# Shaping a minibinder against a SnoaL-like domain

The starting design is an 82-residue helical minibinder that rests its third and fourth helices against the β-strands of its target, a SnoaL-like domain-containing protein from Actinomycetota.

Target sequence: MSALDAVTAWVGNYRAAWESNDPAAIGNLFTEDAAYFTEPYAKPWLGRDTIAAQWLKRKDTPATTTFQWHPVLVTEELAIVEATTTYTAPEPAIYHNLWLLRLDGSGQARQFTEWWMAEPAAAES

Starting design: MKRKVEEALDRMLEKKGLTVEEFIEKAFSKNEKAKKELIGFLDYLEKFEDLTEKAIQALFKAALRIMRGNIENYEEFMKLAQ

From helix 3, binder Glu37 and Phe41 meet target Trp115, while binder Tyr44 lies against target Pro40 and Thr113. The following loop reaches target Leu100 and Arg102. Helix 4 covers a largely hydrophobic target surface that includes Val72, Ile80, Leu98, Trp115 and Met117, and binder Arg65 forms a salt bridge with target Glu82.

All structures and changes in binding here are computed, not measured. Each candidate is built from the best design so far, the working design, and compared with it.

## 1. Arg65His and Ile66His

The Arg65His, Ile66His mutant should bind less avidly than the working design. On helix 4, His65 keeps a hydrogen bond to target Glu82 but gives up the salt bridge. Binder His66 hydrogen-bonds to the backbone of target Trp115, yet puts a polar ring beside target Leu98. Either replacement could be responsible, and neither is kept.

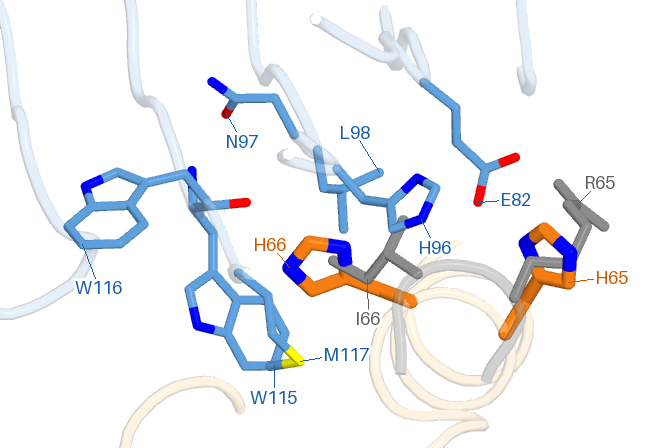
Arg65His and Ile66His near target Glu82, His96, Leu98 and Trp115, with old side chains gray, new ones orange and target residues blue. Each close-up shows one of several predicted models, with close polar atoms joined by dashes; only those that persist from model to model count as bonds in the text.

## 2. Phe41Asp and Arg68Ser

With Phe41Asp and Arg68Ser, the binder is predicted to underperform the working design badly. No reliable pose emerges, so we have only the old contacts to go on: Phe41 covers target Leu98 and Trp115, and the binder's loop residue Arg68 hydrogen-bonds to target His96. A carboxylate probably suits that hydrophobic patch poorly, though losing the arginine may also matter.

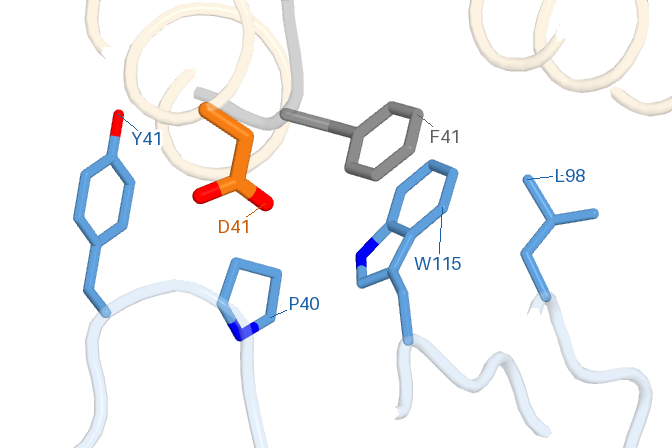
Phe41Asp, with the candidate laid onto the earlier design's pose, beside target Pro40, Tyr41, Leu98 and Trp115.

## 3. Arg68Tyr

Arg68Tyr alone lowers the predicted affinity. The tyrosine still leans on target His96, but its hydrogen bond goes to target Glu119 instead. The exchange seems a poor one, perhaps because a flexible, positive side chain better suits this polar spot. Arg68 stays.

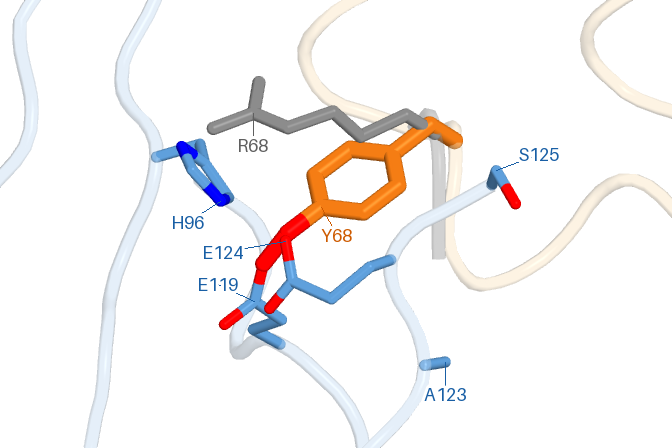
Arg68Tyr with target His96 and Glu119.

## 4. Lys47Ile and Ile66Tyr

With Lys47Ile and Ile66Tyr, the modelled association deteriorates sharply, and the binder cannot be placed with confidence. In the working design, Lys47 on helix 3 only grazes target Tyr41, whereas Ile66 nestles among target Glu82, His96, Asn97, Leu98 and Trp115. I suspect tyrosine is too bulky there, but this pair cannot establish that.

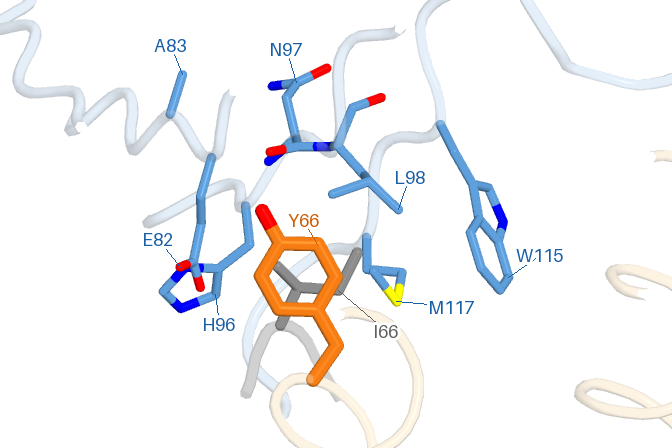
Ile66Tyr among target Glu82, His96, Leu98 and Trp115.

## 5. Gly40Ser and Tyr44Arg

The sequence containing Gly40Ser and Tyr44Arg, both on helix 3, is expected to bind more loosely. Ser40 touches target Tyr41 without the backbone hydrogen bond that glycine makes. Arg44 lies along target Phe37, Pro40 and Tyr41 but leaves target Thr113, and binder Asp50 loses its salt bridge to target Arg102. These losses may outweigh the new packing.

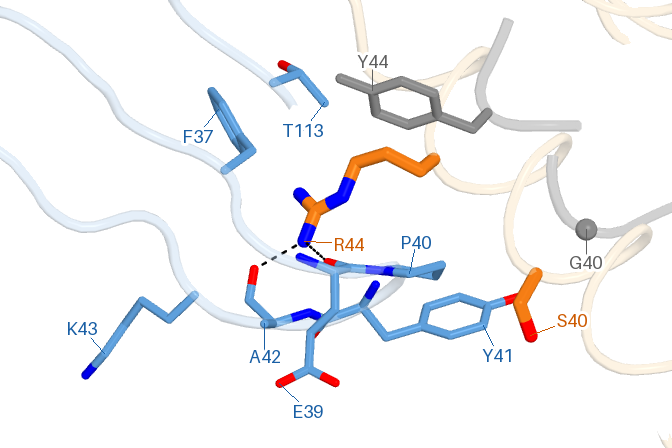
Gly40Ser and Tyr44Arg near target Phe37, Pro40, Tyr41 and Thr113.

## 6. Glu37Ile and Phe41Leu

If I had to sum up the prediction for Glu37Ile with Phe41Leu in a word, it would be neutral. Binder Ile37 still contacts target Trp115 and Met117, without the hydrogen bond to the tryptophan. Binder Leu41 retains target Trp115 but no longer reaches Leu98. Nonpolar side chains seem tolerable across this patch, but the pair is not adopted.

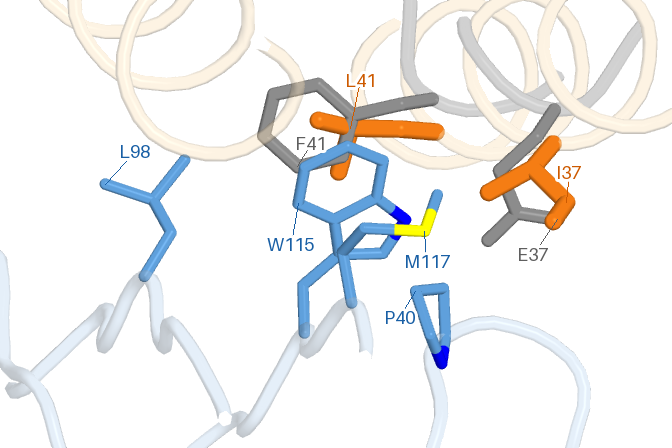
Glu37Ile and Phe41Leu beside target Leu98, Trp115 and Met117.

## 7. Phe48Tyr and Leu59Ser

The Phe48Tyr, Leu59Ser mutant should bind much as the working design does. In the binder's loop, Tyr48 stays against target Leu100 and Arg102, adding contact with Gln111 and a hydrogen bond to Thr113. On helix 4, Ser59 only skims target Ile80, where leucine packs. A gain may be cancelling a loss, or both may matter little. The working design is unchanged.

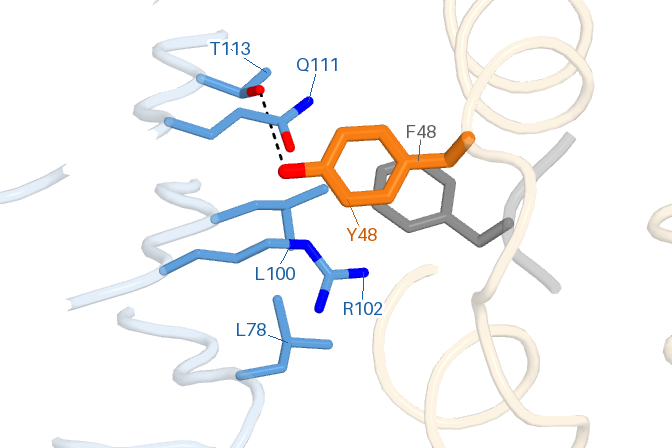
Phe48Tyr with target Leu100, Arg102, Gln111 and Thr113.

## 8. Phe41Val and Arg65Tyr

Carrying Phe41Val and Arg65Tyr, the binder is predicted to fall far short of the working design. Val41 keeps target Trp115 but loses Leu98, and Tyr65 touches target Glu82 without a salt bridge. The backbone hydrogen bond from binder Gly40 to target Tyr41 also goes. Since leucine at 41 gives up the same Leu98 contact in a neutral candidate, I lean toward the missing charge or valine's shorter, β-branched shape as the cause.

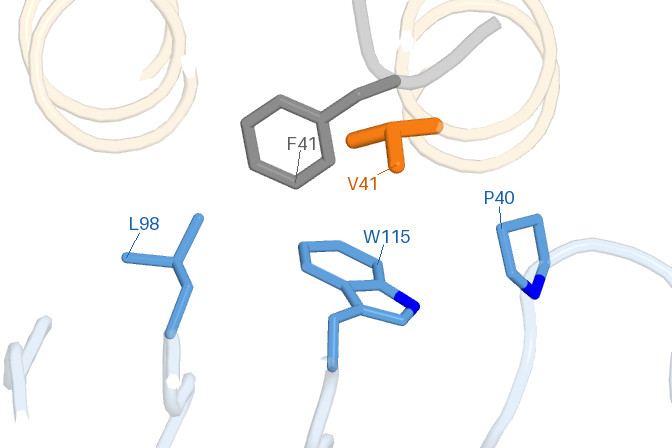
Phe41Val beside target Pro40, Leu98 and Trp115.

## 9. Asn70Tyr

Asn70Tyr raises the predicted affinity above that of the working design. In the loop after helix 4, asparagine hardly reaches target Met117. Tyrosine lies against target Met117 and Pro120 and hydrogen-bonds to the backbone of target Ala118. A ring with a polar tip seems well matched to nonpolar side chains beside an available backbone group. Tyr70 is carried forward.

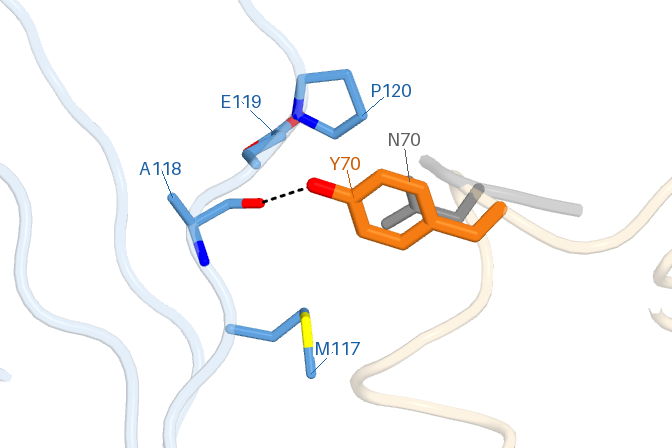
Asn70Tyr with target Met117, Ala118, Glu119 and Pro120.

## 10. Asp43Glu

With Asp43Glu, the modelled association seems to hold. Neither acid makes a lasting target contact from this helix 3 position, so the extra methylene probably has little to act on. Binder Arg68 regains its hydrogen bond and packing with target His96, without a clear benefit. Asp43 is retained.

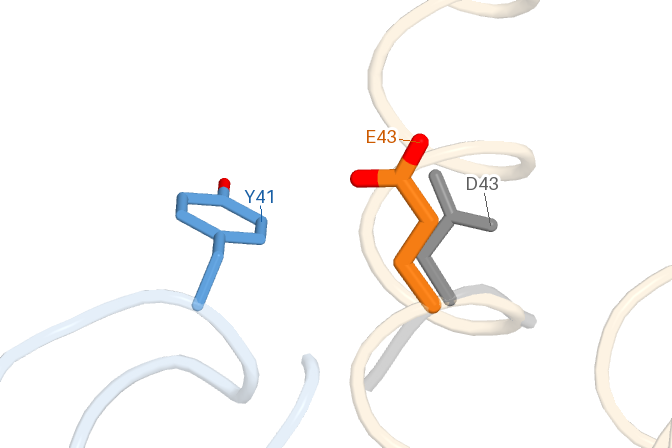
Asp43Glu near target Tyr41.

## 11. Glu6Lys and Glu37Lys

The sequence containing Glu6Lys and Glu37Lys is predicted to bind more tightly. Position 6, on helix 1, has no persistent target contact in either form. At 37, glutamate hydrogen-bonds to target Trp115 and touches Met117, whereas lysine lies along both and hydrogen-bonds to the backbone of target Trp116. That makes Lys37 the likelier contributor, though the pair does not isolate it. Both enter the working design.

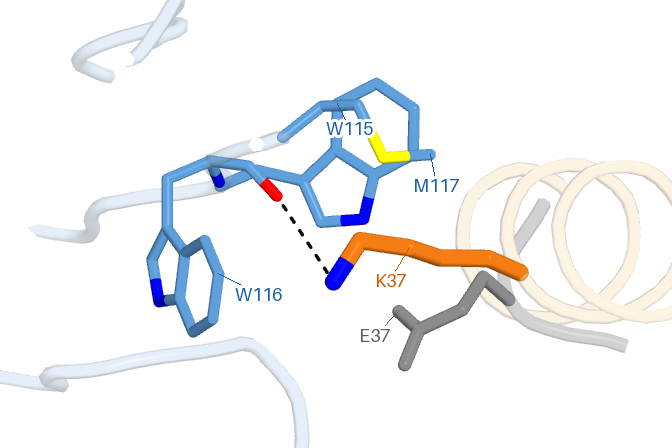
Glu37Lys beside target Trp115, Trp116 and Met117.

## 12. Arg65Phe

For Arg65Phe, the prediction in a word is worse. Phenylalanine still touches target Glu82 but cannot pair with its charge. Because this replacement comes alone, it is cleaner evidence that the salt bridge matters and that filling the space is not enough. Arg65 stays.

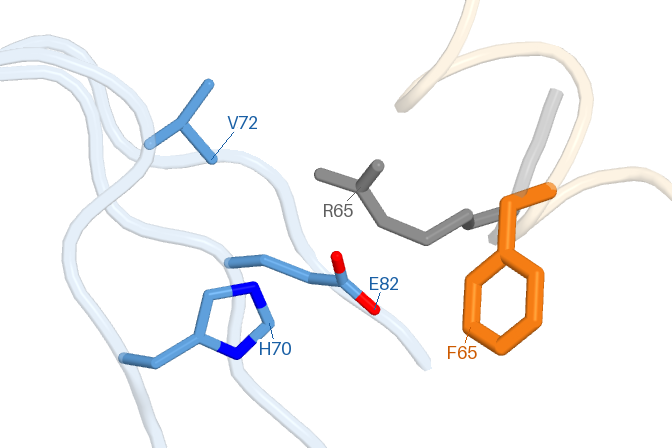
Arg65Phe with target His70, Val72 and Glu82.

## 13. Glu21Lys and Lys37Ala

The Glu21Lys, Lys37Ala mutant should bind less avidly than the working design. Position 21, on helix 2, makes no stable contact before or after. Alanine at 37 only brushes target Trp115 and Met117 and cannot supply the hydrogen bond to the target's Trp116 backbone. That truncation is the more plausible cause, and both replacements are dropped.

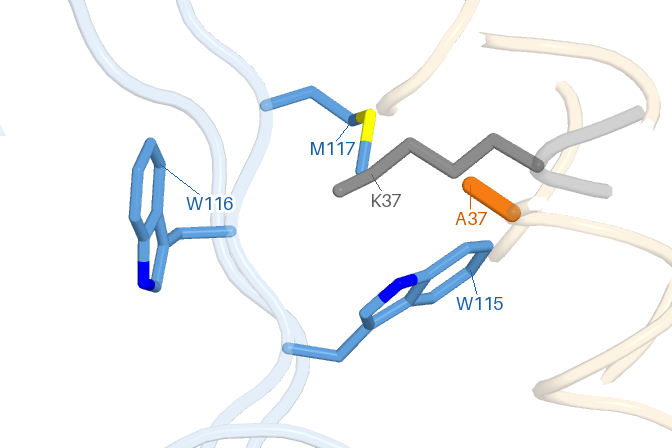
Lys37Ala near target Trp115, Trp116 and Met117.

## 14. Lys37Glu

With the reversion Lys37Glu, the binder is expected to underperform the working design. Glutamate retains contact with target Met117 but loses the packing against Trp115 and the bond to the Trp116 backbone. Binder Lys6 is still present, so this comparison isolates position 37 and supports crediting its lysine for the earlier gain. Lys37 remains.

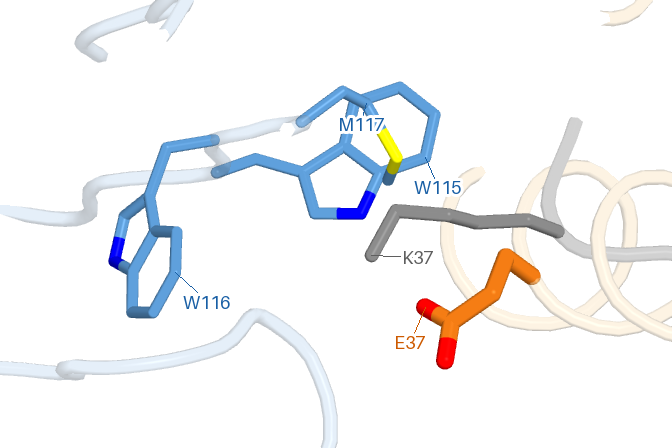
Lys37Glu with target Trp115, Trp116 and Met117.

## 15. Tyr44Phe and Lys61Ile

Tyr44Phe with Lys61Ile increases the computed affinity. Without the hydroxyl, binder Phe44 loses the hydrogen bond to target Thr113. It also leaves target Tyr41 and settles against target Phe37, Pro40 and Thr113, a setting that may prefer a nonpolar ring. Nearby, target Arg102 exchanges its salt bridge with binder Asp50 for a backbone hydrogen bond with binder Glu49.

Position 61 on helix 4 has no lasting target contact either way, but an indirect contribution cannot be excluded. Both replacements are carried forward.

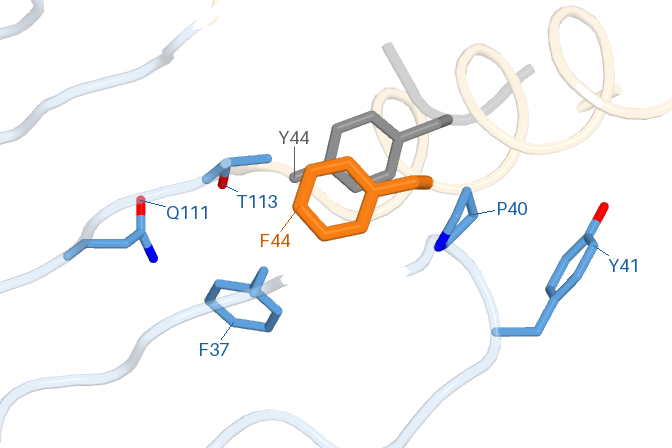
Tyr44Phe among target Phe37, Pro40, Tyr41 and Thr113.

## 16. Arg65Pro and Tyr70Ala

With Arg65Pro and Tyr70Ala, the predicted association deteriorates greatly. Neither new residue keeps hold of the target, so the salt bridge to target Glu82 disappears along with the tyrosine's contacts to target Met117, Ala118 and Pro120. Proline may also distort helix 4. Their shares of the loss cannot be separated, and neither is kept.

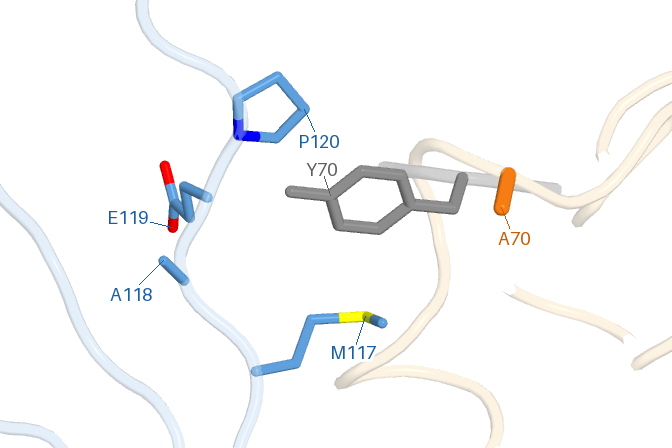
Tyr70Ala beside target Met117, Ala118 and Pro120.

## 17. Lys37Phe

The sequence containing Lys37Phe is predicted to bind more loosely. The new ring contacts target Pro40, Trp115 and Met117 but cannot hydrogen-bond to the backbone of target Trp116. Broader hydrophobic contact apparently does not make up for lysine's polar tip, and the working design stands.

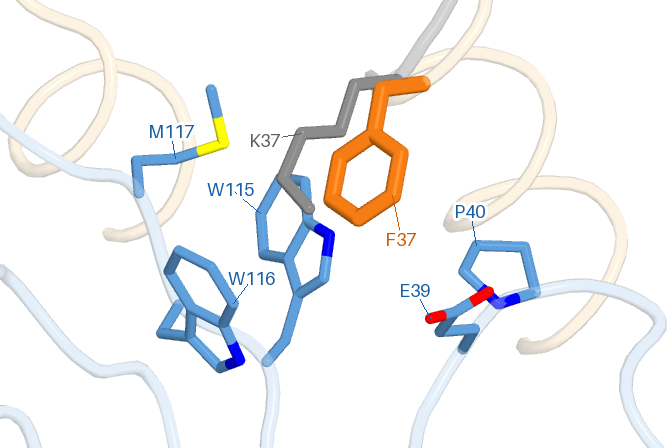
Lys37Phe with target Pro40, Trp115, Trp116 and Met117.

## The resulting design

The best design overall is candidate 15, which carries Glu6Lys, Glu37Lys, Tyr44Phe, Lys61Ile and Asn70Tyr. It is predicted to bind far better than the starting design, and its interface is modelled with confidence.

Final sequence: MKRKVKEALDRMLEKKGLTVEEFIEKAFSKNEKAKKKLIGFLDFLEKFEDLTEKAIQALFIAALRIMRGYIENYEEFMKLAQ

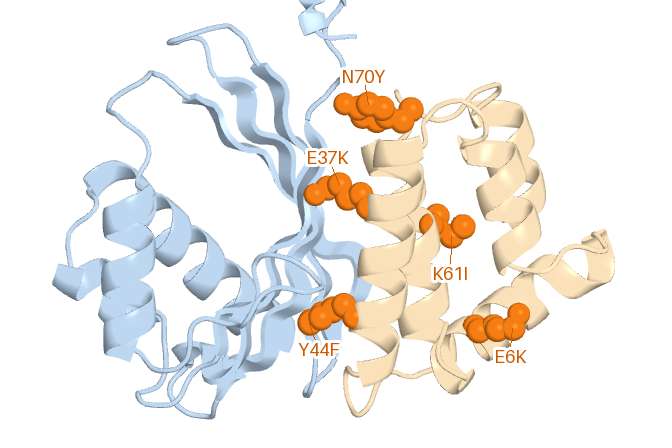
The whole final complex, with the target pale blue, the binder pale orange and side chains that differ from the start as orange spheres.

## What this target wants from a binder

The predictions favor a hydrophobic face laid across the target's strands. Binder Phe41, Leu59, Ala62, Ala63, Ile66 and Met67 cover the surface around target Leu98 and Trp115, and binder Phe48 extends it to target Leu78 and Leu100. At binder 44, the favored design places phenylalanine against target Phe37 and Pro40, although that replacement is never separated from Lys61Ile. There is some latitude, since leucine at 41, tyrosine at 48 and serine at 59 all appear in neutral pairs.

Around that face, the predictions favor long side chains that combine packing with a specific polar interaction, and single replacements support each one. Binder 37 does best as lysine, lying along target Trp115 and Met117 to reach the Trp116 backbone. Binder 65 does best as arginine, paired with target Glu82. Binder 70 does best as tyrosine, covering target Met117 and Pro120 while bonding to the Ala118 backbone. Arginine is also preferred to tyrosine at binder 68, although its contact with target His96 comes and goes.

The predictions argue against trading Lys37 or Arg65 for a ring that only packs, and against returning an acid to 37. More tentatively, because the evidence comes from pairs, they disfavor aspartate or valine at binder 41, arginine at 44, histidine or tyrosine at 66, proline at 65, and alanine at 37 or 70.